The target is the cellobiose-specific IIA component of a PTS system from Clostridiaceae.

Target sequence: MEGIELVCFEMIAANGSARSYFMEAIEAAKEGNFEEAEKLMEEGEKMLAEGHHAHGGLLTQEASGDKVKVDLLLVHAEDQMMAAETFRIMAKEIIDIHKKLS

Starting binder sequence: NLSPAEAEAASLRGMTILSISFDALQEKVDANPGMTKAQAKQYLRNEYDAIVAAGMGSEDLEELFEAALEIIEEYVEMRQEVRARRAGLR

Computed backbone of the complex, before any changes:
């Protein structure tokens, strides 16, 4: 099994890890641990980059004219990637707010 | 007694279900600091067995399951490391 299914699974796993790091960064900021929050954001962004790299394989396949079949697995993988991106943005804002409150 | 097309469709459905279950498992690990690697792997085993029992088993599903076991183990380790690091900062 090497095709689109593995790529989708890799996206799901990497983006799940990114979400977890971003959530931990928020919790660290709520505790006033801004250095730790920043480190956790960096770790989450690395996982997000891995998810985007896996996604790049689908884009390359589509660009070659070998169209990617849309199914529930692909939709789920795409949804999880967008969720992780949203968590990144929101976590950065929440951290900034807590810095101003401290 | 499935045709090749029907077997392929069943295999893809099984892999989809396992992948969605994996995401749910990551959330369970996040919510339950005491969850062990063994417990997380057992959750995946139970989901895999149910998928196979429903007639969606395949070599591709088995390969995905083996990858999922390795990845959830690493995920639990990562969560434990982060928790320990943060506890040391408190």
């Amino acid at each position: 099994m090497e095709g689109i299914e593995l790529v989708c699974f890799e996206m799901i796993a990497a983006n799940g890890s990114a979400r977890s790091y971003f959530m931990e960064a928020i919790e660290a900021a709520k505790e006033g641990n801004f250095e730790e929050a920043e480190k956790l954001m960096e770790e989450g962004e690395k996982m997000l980059a891995e998810g985007h790299h896996a996604h790049g394989g689908l884009l390359t396949q589509e660009a070659s004219g070998d169209k990617v079949k849309v199914d529930l697995l692909l939709v789920h993988a795409e949804d999880q990637m967008m969720a992780a991106e949203t968590f990144r943005i929101m976590a950065k804002e929440i951290i900034d707010i807590h810095k101003k409150l401290s | 007694n499935l045709s090749p097309a029907e077997a392929e469709a069943a295999s893809l459905r099984g892999m989809t279900i396992l992948s969605i279950s994996f995401d749910a498992l990551q959330e369970k690990v996040d919510a339950n600091p005491g969850m062990t690697k063994a417990q997380a792997k057992q959750y995946l085993r139970n989901e895999y067995d149910a998928i196979v029992a429903a007639g969606m088993g395949s070599e591709d599903l088995e390969e995905l399951f083996e990858a999922a076991l390795e990845i959830i183990e690493e995920y639990v380790e990562m969560r434990q490391e982060v928790r320990a690091r943060r506890a040391g900062l408190r």

Every structure and outcome here is computed, and none comes from a binding measurement.

## Variant 1: D60V

True or false: the D60V variant and its parent sequence, the starting binder, are predicted to bind about equally? True. In helix 3, the binder's D60 rests against target M1, whereas valine touches target E5. Helix 1 both gains and loses contacts, with no evident net benefit, and the mutation is not kept.

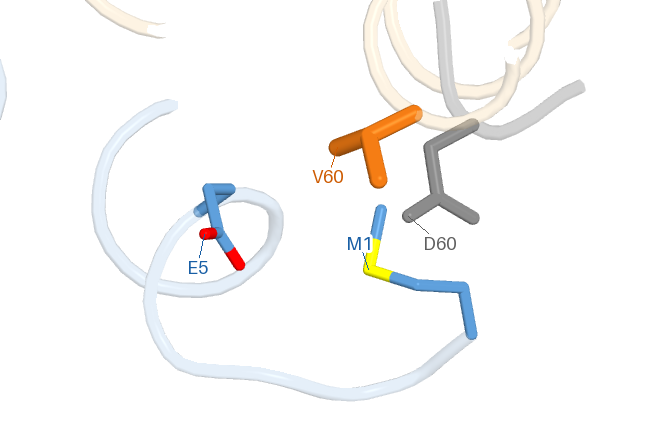
D60V is shown with target M1 and E5, with the old side chain gray, the new one orange and target residues blue. Dashes in these pictures mark polar contacts in a single prediction; the text goes by what most predictions agree on, which may be fewer bonds.

## Variant 2: F22V and A68L

What is the expected effect of F22V with A68L? Probably diminished binding. The binder's F22 and A68 meet target F9 from helices 1 and 3, and F22 also touches target A13. The variant cannot be placed reliably on the target. Shrinking one side chain and enlarging the other may spoil the fit around F9.

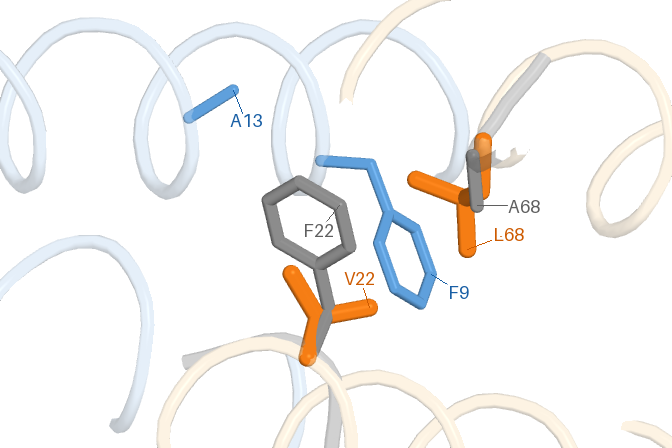
F22V and A68L are shown with target F9 and A13.

## Variant 3: L89I

Is L89I predicted to be affinity-enhancing, affinity-reducing or neutral? Neutral. Near the end of the binder's helix 3, either of these similar side chains leans on target E36. The parent sequence stays as it is.

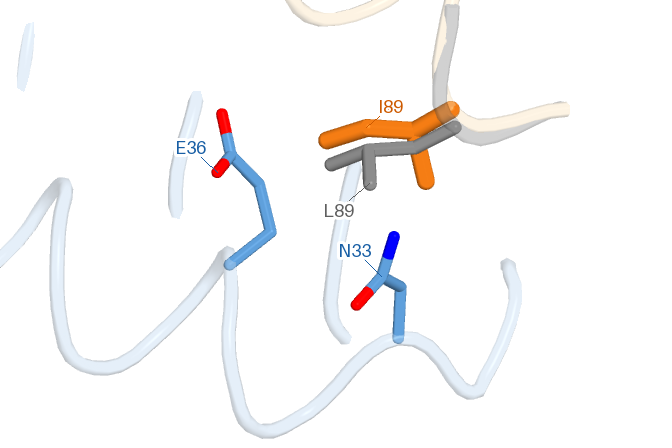
L89I appears beside target N33 and E36.

## Variant 4: R85V

Would R85V make predicted binding worse or better? Far worse. In helix 3, the binder's R85 forms salt bridges with target E36 and E43, despite lying against the positive target K39. The variant has no dependable bound arrangement, plausibly because valine offers neither the reach nor the charge to engage those glutamates.

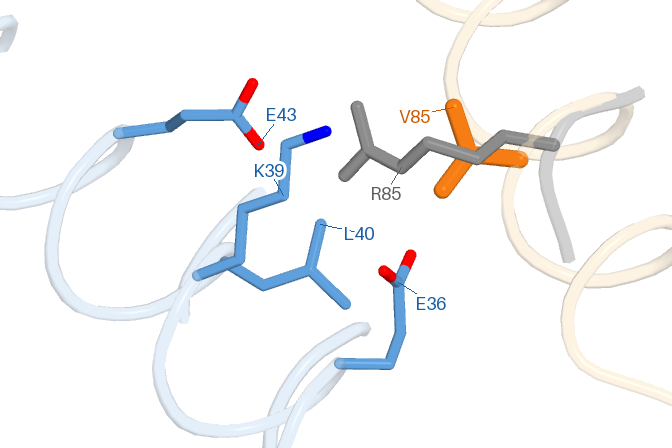
R85V is overlaid on the parent's pose, near target E36, K39, L40 and E43.

## Variant 5: Q26R and I71V

Is the variant with Q26R and I71V predicted to be a poorer binder than the parent sequence? No, an equivalent one, and it is not retained. The hydrogen bond from binder position 26 moves from the backbone of target A13 to that of I12. The new arginine touches target G16 but approaches the like-charged target R19, which loses its salt bridge to binder D23. Valine at 71 preserves the contact with target F9.

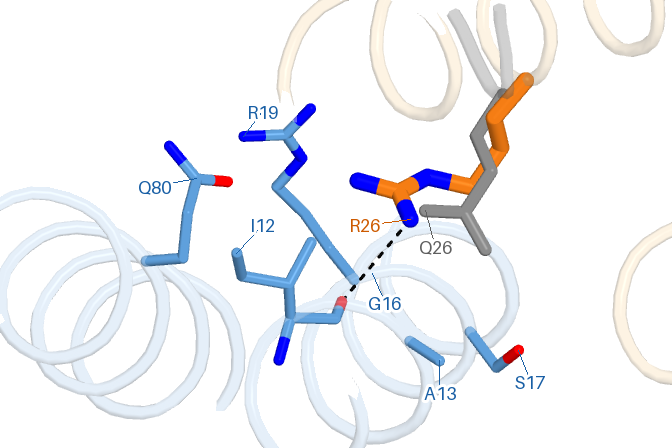
Q26R is shown with target residues including I12, A13, G16 and R19.

## Variant 6: M15G, D30P and L64K

True or false: combining M15G, D30P and L64K would beat the parent sequence in predicted binding? False, it falls far short. In the parent, binder M15 touches target M1 and E5, binder L64 touches target M1 and F9, and binder D30 grazes target S20. No trustworthy complex emerges for the variant. Glycine and proline may destabilize helix 1, and lysine brings charge to a nonpolar patch, but their effects cannot be separated.

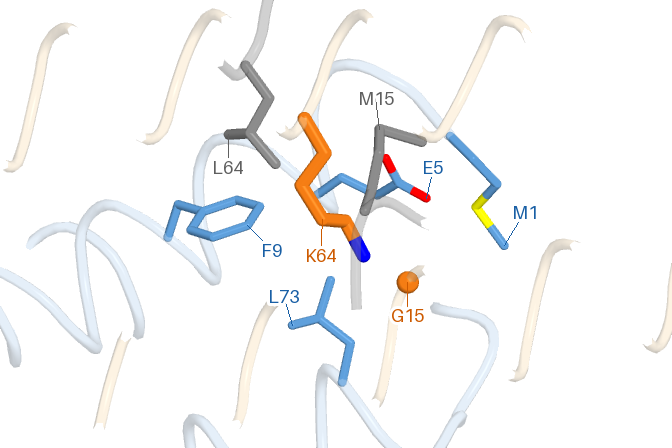
L64K and M15G are shown with target M1, E5, F9 and L73.

## Variant 7: L64R, I71E and R85E

Is it true that L64R, I71E and R85E together leave predicted binding about equal? No, it is far worse, and the binder's placement becomes uncertain. Two nonpolar binder residues that cover target F9 become charged, while position 85 takes the same charge as its former partners, target E36 and E43. Any of these could contribute.

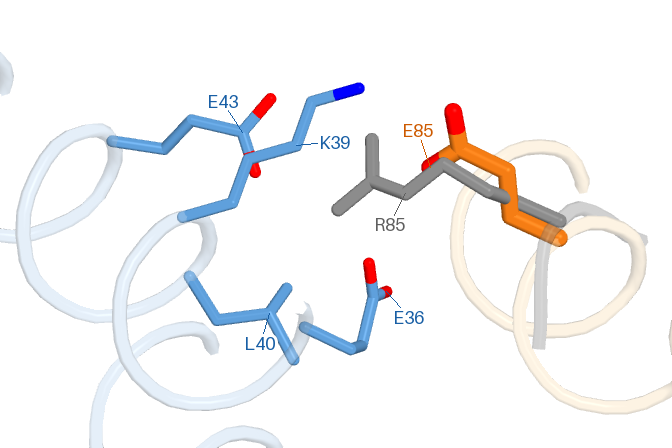
R85E is overlaid on the parent's pose, beside target E36, K39, L40 and E43.

## Variant 8: R79H

What is R79H expected to do to binding? Probably leave it unchanged, so the parent sequence stands. Histidine in helix 3 keeps the hydrogen bond to target S20 but gives up the salt bridge to target E24. Binder R83 pairs with E24 instead, which may compensate.

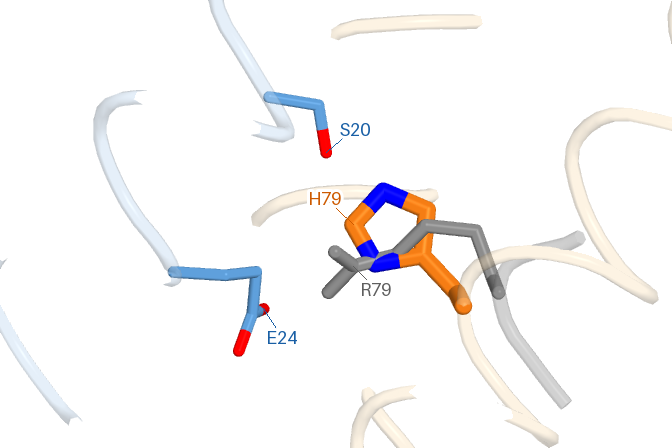
R79H appears with target S20 and E24.

## Variant 9: I20Y

Does I20Y enhance, reduce or preserve computed affinity? It roughly preserves it and is not carried forward. Both side chains lie against target H76 from helix 1, and the larger ring finds no additional partner.

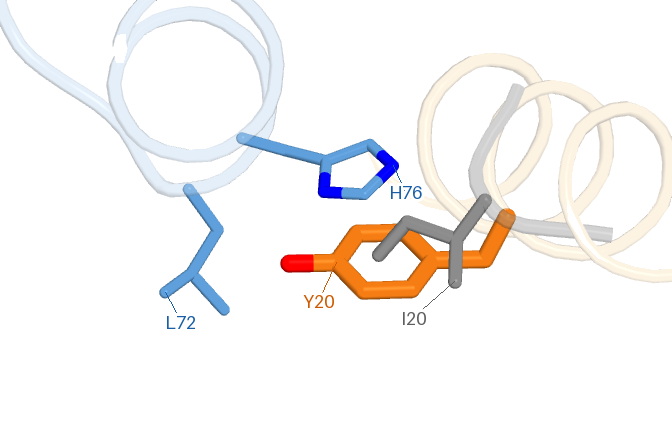
I20Y is shown beside target L72 and H76.

## Variant 10: L12K

Would L12K make modelled binding worse or better? Better, and it joins the parent sequence. Leucine and lysine both contact target E5 from helix 1, so the contacts alone do not explain the gain. A positive side chain plausibly suits this acidic neighbor better.

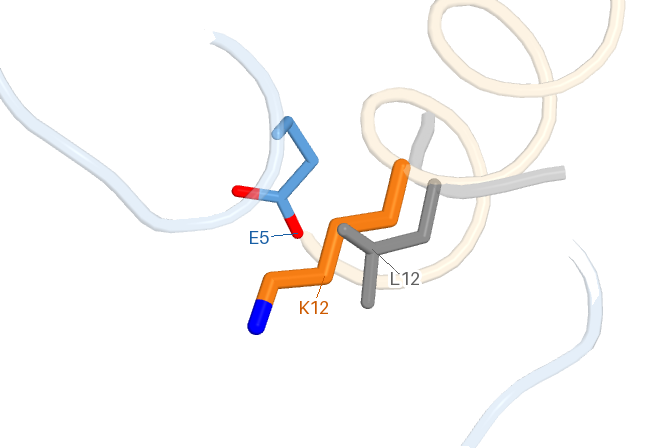
L12K is shown next to target E5.

## Variant 11: D30Q and R79Y

Do D30Q and R79Y give a poorer predicted binder than the parent sequence? Yes, a far poorer one. Binder Q30 hydrogen-bonds to target S20 and touches target M23, where aspartate only brushes S20. Binder Y79 loses arginine's hydrogen bond to S20 and trades the salt bridge with target E24 for a hydrogen bond. Removing two charges may matter, but neither mutation can be blamed alone.

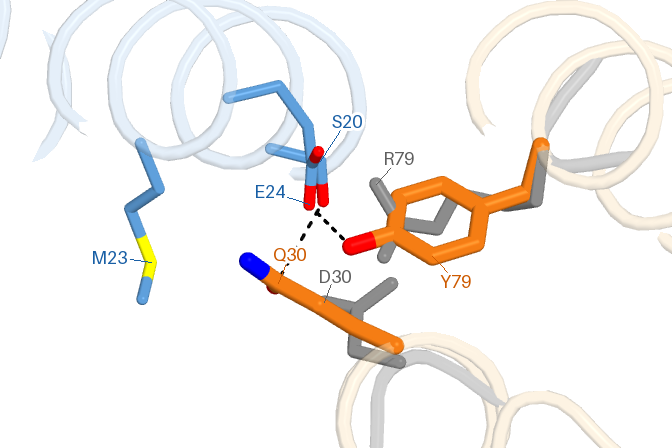
R79Y and D30Q appear with target S20, M23 and E24.

## Variant 12: D23L, L89Y and R90A

True or false: a variant with D23L, L89Y and R90A is predicted to outperform the parent sequence? False, it underperforms. In helix 1, binder D23 touches target I12, pairs with target R19 and hydrogen-bonds to target H76, whereas leucine simply rests on target I12 and Q80. At the binder's tail, Y89 leaves target E36 and only skims target N33, and A90 loses the salt bridge to target E31. The lost polar contacts may add up.

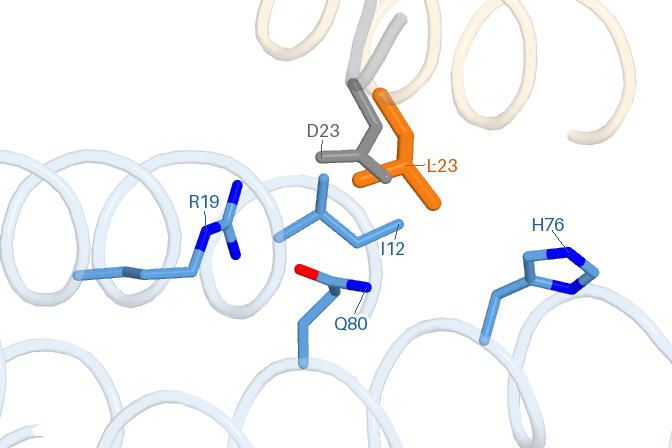
D23L is shown among target I12, R19, H76 and Q80.

## Variant 13: D23S

True or false: the D23S variant and the parent sequence have about equal predicted affinity? False, the variant is better and becomes the parent. Serine gives up target I12 and R19 but keeps the hydrogen bond to target H76 and settles against that residue. A small polar group seems to fit here better than a charged one, even at the cost of a salt bridge.

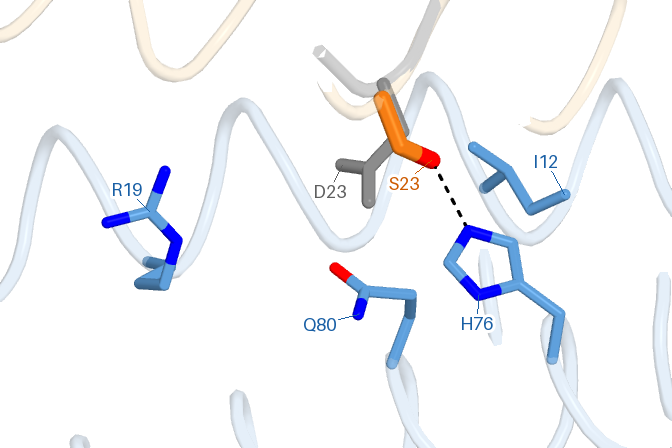
D23S is shown among target I12, R19, H76 and Q80.

## Variant 14: Y75F and R79K

What binding outcome is expected from Y75F with R79K? Probably an improvement, and both are kept. In helix 3, binder F75 still covers target S17 and S20, while K79 retains the bonds to target S20 and E24. Elsewhere, binder D30 engages target S20 and M23, and binder R83 pairs with E24, although binder R85 loses target K39 and E43. A subtle reseating may explain the gain, which belongs to the pair.

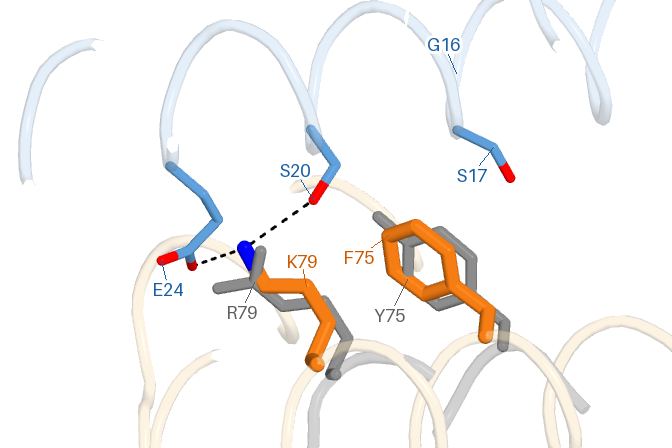
Y75F and R79K appear with target G16, S17, S20 and E24.

## Variant 15: F22Y

Is F22Y computed to be affinity-enhancing, affinity-reducing or neutral? Affinity-reducing. Both rings contact target F9 and A13, so no change of partners at this position accounts for the decline. The added hydroxyl may be poorly accommodated in this nonpolar patch.

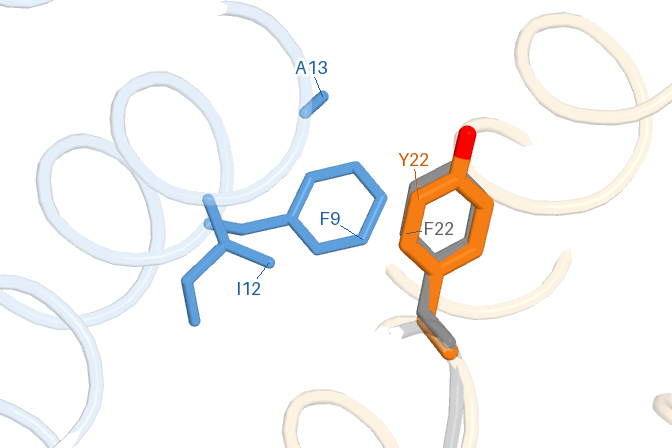
F22Y is shown with target F9, I12 and A13.

## Variant 16: E74K

Would E74K make predicted binding worse or better? Neither, and the parent sequence is unchanged. Position 74 in the binder's helix 3 makes no lasting target contact with either side chain, which probably explains why reversing its charge is tolerated.

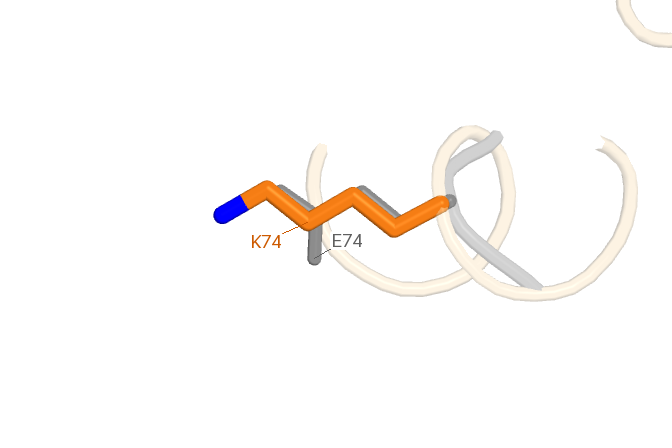
E74K is shown with no target residue near enough to draw.

## Variant 17: E27W, A67L and R85K

Is the variant with E27W, A67L and R85K expected to bind more poorly than the parent sequence? No, it is predicted to bind better, and all three are carried forward. In helix 1, binder E27 scarcely reaches target R19, whereas tryptophan lies against target R19 and F87 and hydrogen-bonds to target Q80. In helix 3, L67 adds a contact with target F9, and K85 preserves the salt bridge to target E36. The added packing is a likely cause, though no mutation is tested alone.

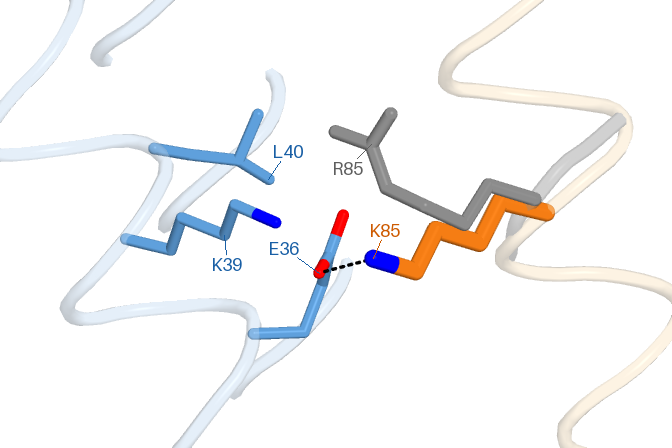
R85K appears beside target E36, K39 and L40.

## Variant 18: D30L

True or false: D30L would surpass the parent sequence in computed binding? False, it does far worse. In this parent, binder D30 forms a salt bridge with target R19 and a hydrogen bond with target S20. Leucine touches both, along with target M23, but can make neither bond, and binder K79 also loses its hydrogen bond to S20. This polar network appears to matter more than contact alone.

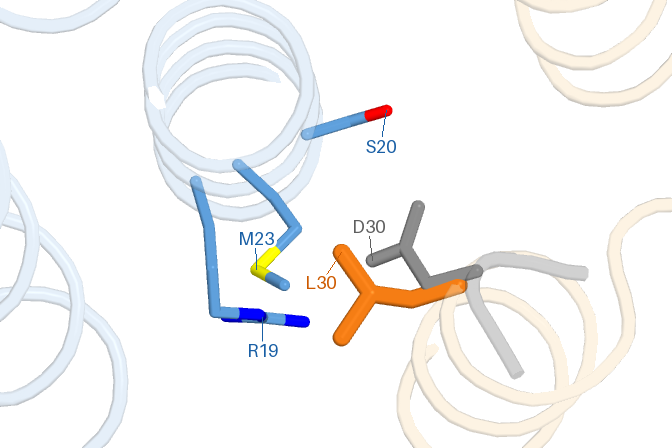
D30L is shown with target R19, S20 and M23.

## The best design

Variant 17 is the best overall and is predicted to bind far better than the start. It carries L12K, D23S, E27W, A67L, Y75F, R79K and R85K.

Final binder sequence: NLSPAEAEAASKRGMTILSISFSALQWKVDANPGMTKAQAKQYLRNEYDAIVAAGMGSEDLEELFELALEIIEEFVEMKQEVRAKRAGLR

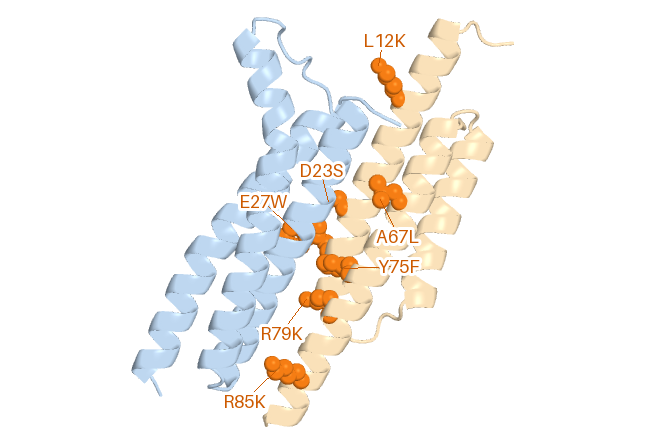
The final complex shows the target in pale blue and the binder in pale orange, with side chains that differ from the start as orange spheres.

## What this target wants

The predictions favor a nonpolar cluster around target F9, built from binder F22, L64, L67, A68 and I71, with phenylalanine preferred to tyrosine at 22. Along helix 1, they favor lysine at 12 opposite target E5, a small hydrogen-bonding residue at 23 beside target H76, and aspartate at 30 for target R19 and S20. Binder W27 and F75 also fit, though each is supported only in combination with other mutations.

Toward the binder's C-terminus, the favored design sets positive side chains against target glutamates: positions 79, 83 and 86 pair with E24, 85 with E36, and 90 with E31. The single substitutions tried at binder positions 20, 60, 74 and 89 make little difference.

The predictions most clearly disfavor replacing the charged binder residues at 30 and 85 with nonpolar ones. Combined variants also suggest avoiding charge in the cluster around target F9, and glycine or proline at the contact positions of helix 1.